Designing an antibody Fv against an enoyl-CoA hydratase-related protein

The target is an enoyl-CoA hydratase-related protein from Kitasatospora herbaricolor, possibly a single domain of it: MVIKLETVLVEIEGPVATISLDRPEKKNAMNPQMHADMNAALDEIEAAGGVKVVVVTGNGDSFSAGMDLEECFLRPYEDPMLFYRTNLVALRWFQRLKAFPAVTVAKVNGFAFGGGVLVTGICDLAVA

The starting Fv, with its heavy and light chains each numbered sequentially, is: VH: QVQLVESGGGSVQPGRSLRLSCEASGFTFSDHSVHWVRQPPGKGLEWVSSIINEGGITAYADSVKGRFTISRDNARNSLYLQMNSLRLEDTAFYYCAKPKDPGYYNIVTLDYWGQGTLVTVSS VL: QSVLTQPPSASGTPGQRVTISCSGSSSDILFEYIYWYQQLPGTAPKLLIYRNDERASGVPDRFSGSRSGTSASLAISGLRSEDEADYYCAAREPPRVLDLVFGTGTKVTVL

Predicted structure:
Amino acid sequence: MVIKLETVLVEIEGPVATISLDRPEKKNAMNPQMHADMNAALDEIEAAGGVKVVVVTGNGDSFSAGMDLEECFLRPYEDPMLFYRTNLVALRWFQRLKAFPAVTVAKVNGFAFGGGVLVTGICDLAVA
Amino acid sequence: QVQLVESGGGSVQPGRSLRLSCEASGFTFSDHSVHWVRQPPGKGLEWVSSIINEGGITAYADSVKGRFTISRDNARNSLYLQMNSLRLEDTAFYYCAKPKDPGYYNIVTLDYWGQGTLVTVSS
Amino acid sequence: QSVLTQPPSASGTPGQRVTISCSGSSSDILFEYIYWYQQLPGTAPKLLIYRNDERASGVPDRFSGSRSGTSASLAISGLRSEDEADYYCAAREPPRVLDLVFGTGTKVTVL
């Protein structure tokens, strides 16, 4: 089963689900839409049932460059509560991934920075 | 040359049923998600239902859940909406619509629309 | 069950700039991309703007989308009589990936 969201791709093949970060032109920088899509991806994986392994990887040359500076810092500079809420949405899927009832694997396919490195530390395993 | 043509609209009394069809051409139908959107005369757009290109995953607006059933026949390039227990508030133009790109993933971007078919529910 | 709220109407004279707002009722929909549709009288809707600010193919550059905080905007610069239409914002309704919400709609009148 394949689910293509705006910023992530989810592939579920039997007991294995793969989440690919899919903003390769932005080095998979995590914008607010990607935080929403990651929460939706975990919802779909839970709803499918029977998943034993969740792999997180990047599409293109990078794993993730971390938080999108323009959308996460520059755009909300007039509203500090928007910055705070954006981080809460990100924290939600980070915590869900950390506590996910399956083996989690970060497949680090390339460059990782900031929040991208954090994702590799959250997963149970990381490979390069 | 992408075409979506709705049919099956008409006038019915409350509590009755109606089945809408949408015939598709000019693209690989089985590769695309397809959607029903309605618009009461003189009012705004309301999403009704969606079905993914494989036909296994469906979604419905709360206002129609349990009464309407979306389905597709990929061999006939056809989308269907079975509307049961019709109510006055179901009176609307019903459009079928689809994304430009193949895949069942991009349901918010409805690039192609049919011309609509009118359903009137009145006593 | 989120609502995308728009002003019911907006108007301008030819050459003016008209701006239409779109705001969400729930915190989760505030992080979704906003899309904009134009509906000319008697026709099916047409997609104008993707992902907050990307114009669809063939859409004049006098149409622009933007996003600021919890709301989105469609701007029509250099207003023309052919721009008289209804305009709708739209977004995915979280948490389900197939659920779609249209805004309440704005009728633009050219005076």

All structures and binding outcomes here are computed predictions, not measurements.

Light Y35, in CDR-L1, rests against E6 in a target loop and hydrogen-bonds to it. Is light Y35R predicted to be favourable or unfavourable for binding?

Result: Favourable, and this mutant becomes the running best. The arginine forms a salt bridge with target E6, and pairing opposite charges probably serves better than the neutral hydrogen bond did. Elsewhere, light F31 gains contact with target L82, while heavy Y105 loses target I3.

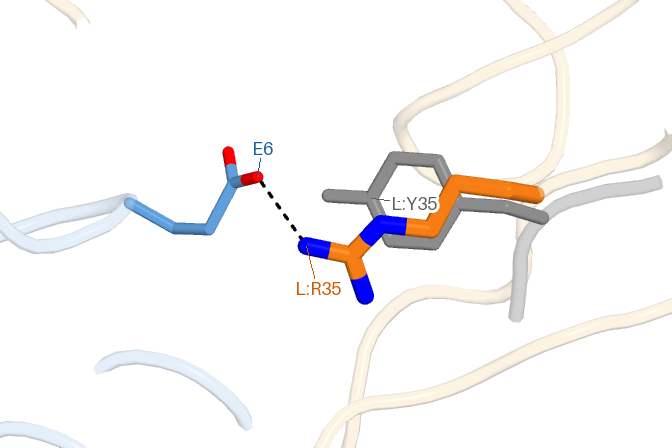
Light Y35R beside target E6, with the old side chain in gray, the new one in orange and the target in blue. Dashes in these pictures mark polar contacts in a single prediction; the discussion ignores those that don't recur across predictions.

Light R51, in CDR-L2, forms its own salt bridge with target E6 and hydrogen-bonds to that residue's backbone. Is light R51N expected to be deleterious to binding?

Result: Yes, deleterious, so R51 stays. The shorter, uncharged asparagine makes no lasting contact with the target. The pose shifts, giving the heavy chain some new contacts but taking light F31 off target P32, L82 and R85. The arginine seems to help hold the Fv in position at this stage.

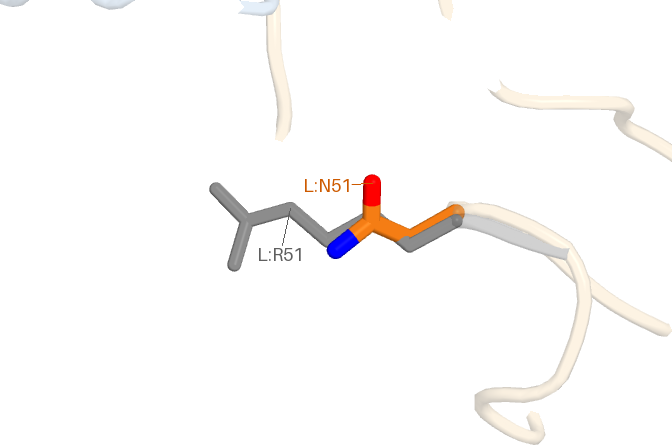
Light R51N, with the old binder laid onto the new pose.

Light Y33, in CDR-L1, lies against target E6, T7 and Q33, hydrogen-bonds to target N31, and has a backbone hydrogen bond with Q33. Does predicted binding get worse or better with light Y33W?

Result: Worse, most likely, and the change is dropped. Tryptophan keeps the packing and the backbone bond but loses the bond to N31. This suggests that the tyrosine's hydroxyl matters as well as its ring.

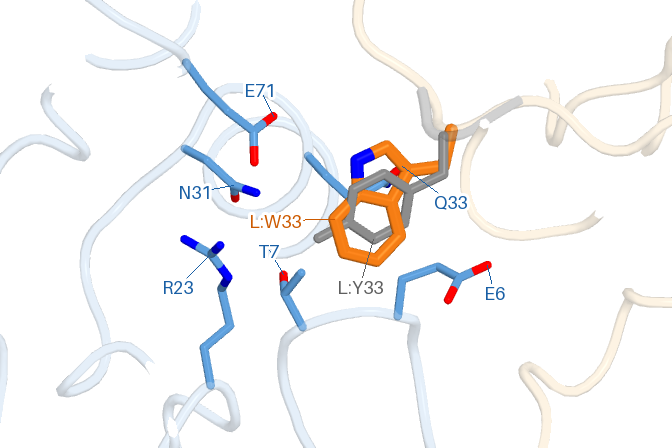
Light Y33W among target E6, T7, R23, N31, Q33 and E71.

The next mutant combines heavy Y104S and light R51D. Heavy Y104, in CDR-H3, only grazes target K4, while light R51 has its salt bridge and hydrogen bond with target E6. True or false: this mutant is predicted to bind less well than the running best.

Result: True, and neither change is kept. The serine still just grazes K4, but the aspartate puts a negative charge close to E6. The pose shifts, bringing the heavy chain onto target M1, I3 and K4 and taking light F31 off target T86. Repulsion is a plausible cause and fits the earlier loss with R51N, though the two changes cannot be separated.

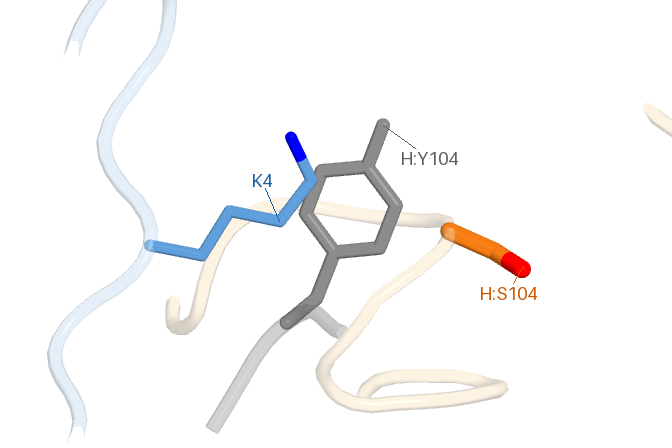
Heavy Y104S near target K4, with the old binder laid onto the new pose.

Light Y33 packs against target E6, T7 and Q33 and bonds to N31, and light R35 pairs with E6. Could light Y33F together with light R35E cost the binder some of its predicted grip?

Result: Yes, the modelled grip loosens greatly, and both changes are discarded. No reliable pose emerges, so there are no new contacts to read. Phenylalanine lacks the hydroxyl for N31, and glutamate would set one acid against another at E6. Either or both could be responsible.

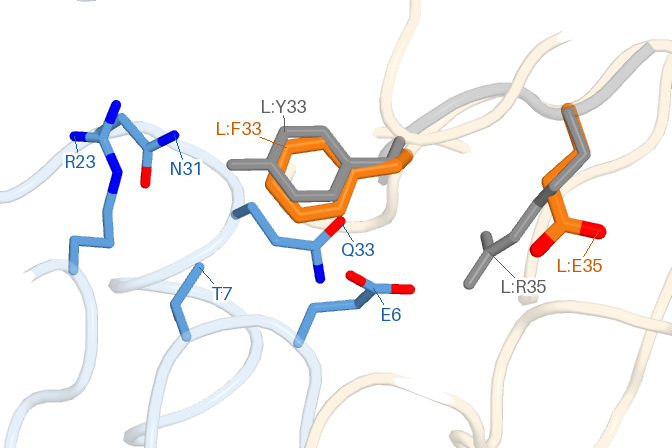
Light Y33F and R35E laid onto the earlier design's pose, with target E6, T7, R23, N31 and Q33.

Light R92, in CDR-L3, forms a salt bridge with D37 on a target helix. Where does light R92N land in predicted binding relative to the running best?

Result: Far below it, so R92 stays. The prediction cannot place this mutant on the target with confidence. Asparagine has neither the charge nor the reach of arginine, and a loss this large from a single change suggests that the pairing with D37 anchors the interface.

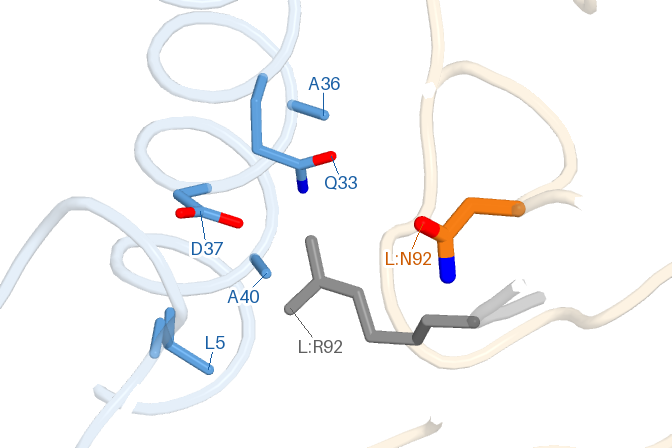
Light R92N with target L5, Q33, A36, D37 and A40.

Heavy I52, in CDR-H2, has no consistent contact with the target, and heavy Y104 only grazes target K4. Is heavy I52L with heavy Y104K predicted to be favourable or unfavourable?

Result: Favourable, and both changes enter the running best. The leucine packs against target M1, while the lysine remains at the fringe of K4. Heavy N106 also settles against target L5 and E6, hydrogen-bonding to the latter. A closer fit along the target's N-terminus may explain the gain, but neither change can be credited alone.

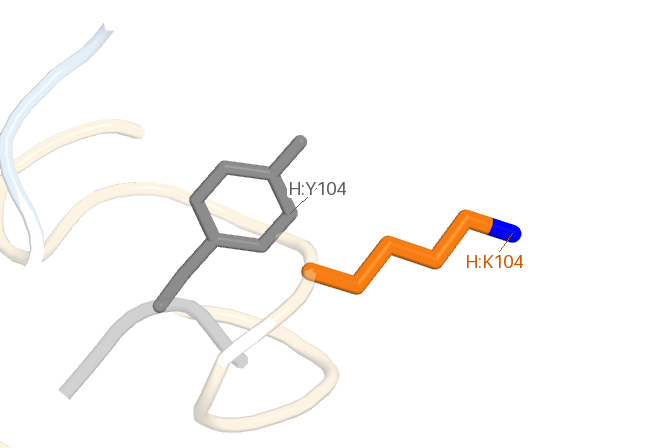
Heavy Y104K, with the old binder laid onto the new pose.

Heavy G55, in CDR-H2, just brushes target M1. Is heavy G55L expected to be deleterious to binding?

Result: Yes, deleterious, and the glycine remains. The leucine finds no steady partner. Heavy N106 trades its hydrogen bond to target E6 for one to the backbone of K4, and heavy L52 and light V97 gain some packing. The contacts give no clear explanation, although glycine may allow a loop shape that leucine resists.

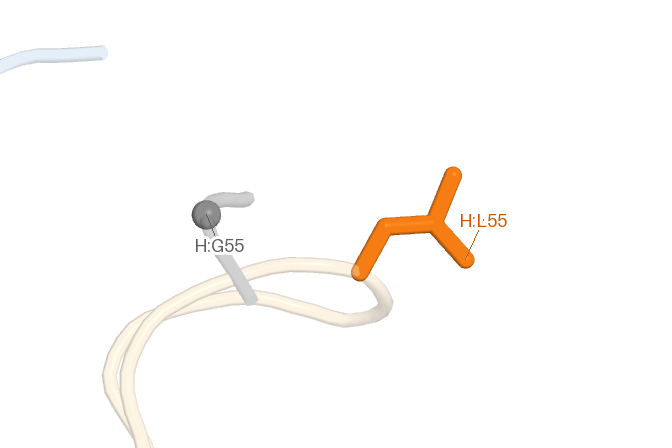
Heavy G55L, with the old binder laid onto the new pose.

Light E32, in CDR-L1, hydrogen-bonds to target Q33 and sits near the like charge of target D37. Does predicted binding get worse or better with light E32M?

Result: Better, most likely, and this is the new running best. Methionine packs against Q33 and brings no charge near D37. Light R35 and R92 both now press against target E6, and R92 adds a salt bridge to it. Removing an acid from this acidic neighbourhood appears to be worth more than the lost hydrogen bond.

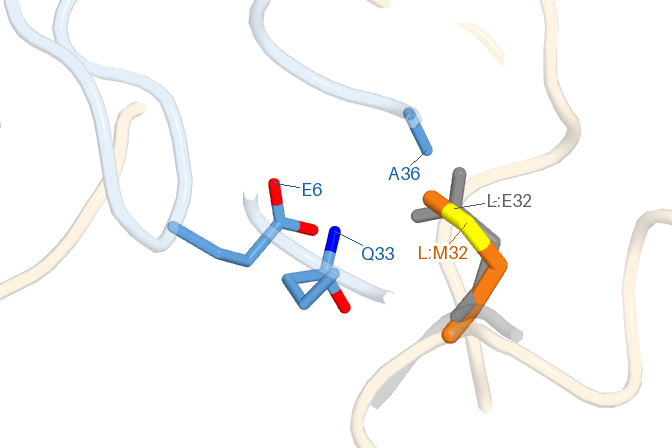
Light E32M with target E6, Q33 and A36.

Heavy L52 rests on target M1. Heavy I107, in CDR-H3, packs against target K4, and their backbones share a hydrogen bond. True or false: with heavy L52Y and heavy I107Y, predicted binding falls short of the running best.

Result: True, by a wide margin, and neither change is kept. Y52 packs against target V2 and I3 and bonds to their backbone, and Y107 lies against I3 and K4. However, the backbone bond to K4 is gone, and light R35 and R92 lose their packing on E6. The two rings may be too bulky for this strand, so that their new contacts displace more useful ones.

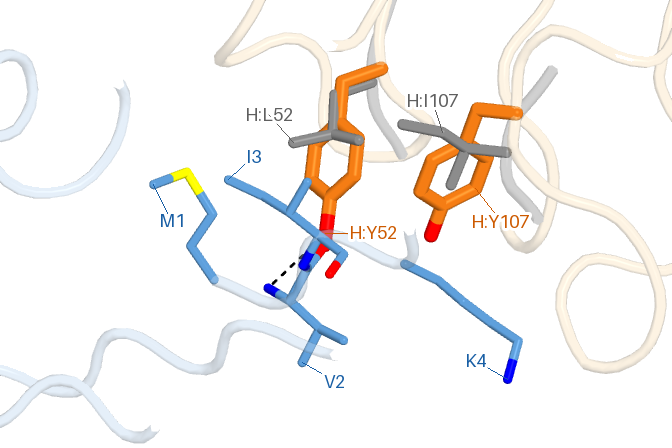
Heavy L52Y and I107Y with target M1, V2, I3 and K4.

Light Y33 still contacts target E6, T7, N31 and Q33. Could light Y33S cost the binder some of its predicted grip?

Result: Yes, the modelled grip loosens sharply, so tyrosine stays. Serine keeps the contact with E6 and the backbone bond to Q33, but loses the packing on T7 and Q33 and the bond to N31. Light R35 and R92 also stop packing against E6. Taken with Y33W, this suggests that the site needs both a ring and a hydroxyl at its far end.

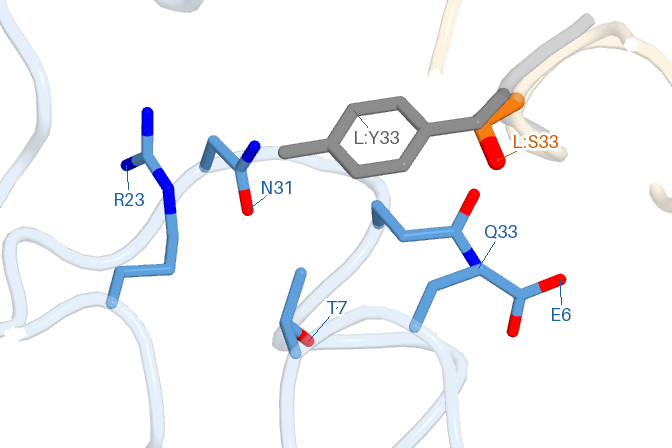
Light Y33S among target E6, T7, R23, N31 and Q33.

Heavy E54, in CDR-H2, makes only glancing contact with target M1, and light M32 packs against target Q33. Where does heavy E54D with light M32F land in predicted binding relative to the running best?

Result: Below it, and both are dropped. The aspartate is just as marginal at M1. The phenylalanine has a backbone hydrogen bond with Q33 in place of the packing, and light R35 loses its packing on E6, though light L30 and heavy L52 gain contacts. A rigid ring may fit less well than flexible methionine, but the heavy change could also contribute.

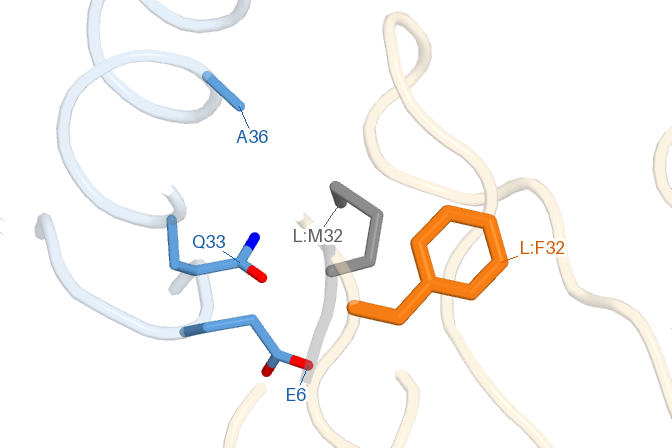
Light M32F with target E6, Q33 and A36.

Heavy I57, in CDR-H2, packs against target M1 and I3, while heavy G103, in CDR-H3, brushes target K4. Is heavy I57L with heavy G103L predicted to be favourable or unfavourable?

Result: Neither; it looks neutral, and the running best is unchanged. L57 only skims target I3 and E44, and L103 skims K4. These positions seem tolerant, unless the two effects cancel.

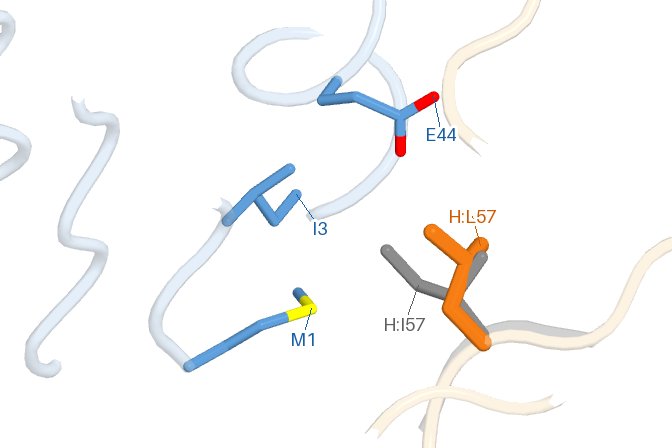
Heavy I57L with target M1, I3 and E44.

Heavy E54 has only its faint contact with target M1. Is heavy E54Y expected to be deleterious to binding?

Result: Yes, deleterious, so the glutamate is retained. The tyrosine makes no stable contact with the target. So little changes at the interface that the contacts do not account for the loss.

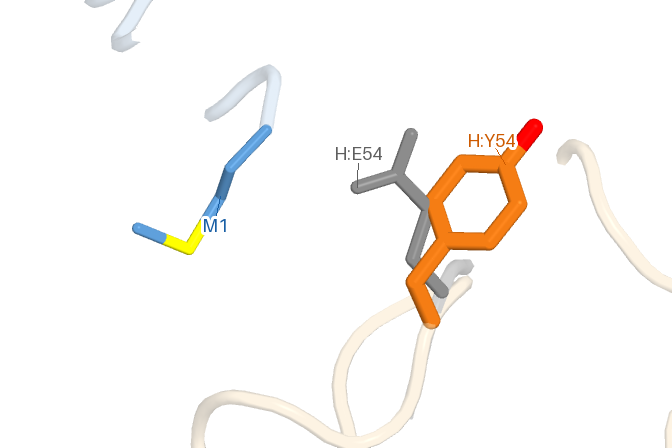
Heavy E54Y near target M1.

Light S27, in CDR-L1, lies against R85 on a target helix. Does predicted binding get worse or better with light S27A?

Result: Most likely neither, and the serine is left in place. Alanine packs against R85 too, which suggests that the hydroxyl contributes little.

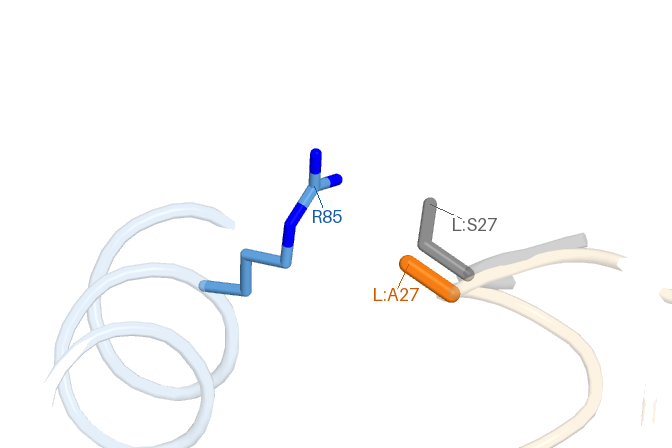
Light S27A beside target R85.

Light R35 packs against target E6 and forms a salt bridge with it. True or false: with light R35F, predicted binding is weaker than that of the running best.

Result: True, much weaker, and R35 stays. Phenylalanine hardly reaches E6. Light R51 picks up a salt bridge to that residue, but heavy L52 loses target M1, and heavy I107 loses its packing and backbone bond with K4. Position 35 appears to need a polar partner for E6, preferably a positive one.

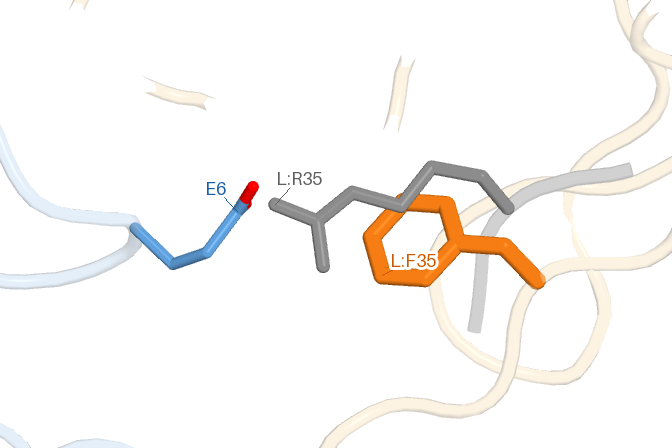
Light R35F beside target E6.

The best design overall carries heavy I52L and Y104K with light E32M and Y35R. It is predicted to bind far better than the start, with a confidently modelled interface: VH: QVQLVESGGGSVQPGRSLRLSCEASGFTFSDHSVHWVRQPPGKGLEWVSSILNEGGITAYADSVKGRFTISRDNARNSLYLQMNSLRLEDTAFYYCAKPKDPGKYNIVTLDYWGQGTLVTVSS VL: QSVLTQPPSASGTPGQRVTISCSGSSSDILFMYIRWYQQLPGTAPKLLIYRNDERASGVPDRFSGSRSGTSASLAISGLRSEDEADYYCAAREPPRVLDLVFGTGTKVTVL

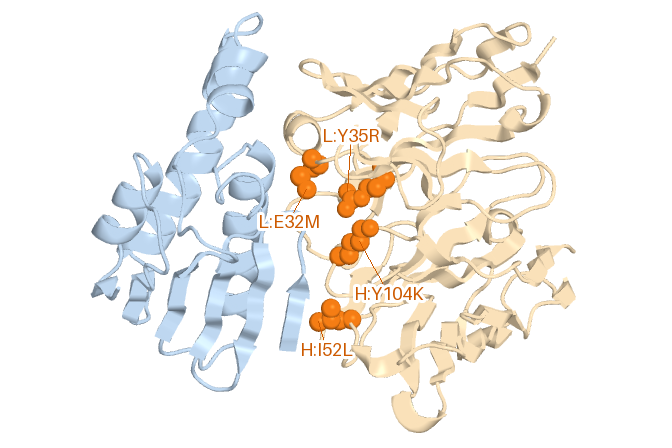
The final complex, with the target in pale blue, the binder in pale orange and the side chains that differ from the start as orange spheres.

The predictions favour a binder that meets target E6 and D37 with positive charge. Arginines at light 35 and 92 do this, and arginine at light 51 outperforms asparagine even though it has no steady contact in the final model. Light 33 does best as tyrosine, with its ring against E6, T7 and Q33 and its hydroxyl available to N31. Light 32 favours methionine, uncharged and flexible, against Q33.

Along the target's N-terminal strand, the predictions favour aliphatic side chains at heavy 52, 57 and 107, with the backbone bond to K4 intact. Light F31 covers target P32, L82, R85, T86 and V89, while light V97 and heavy N106 flank L5, though none of these three binder residues is varied here. The predictions argue against acids near E6 or D37, removing the arginines' charge, replacing light Y33, and adding bulk at heavy 54 or 55, or at heavy 52 and 107 together.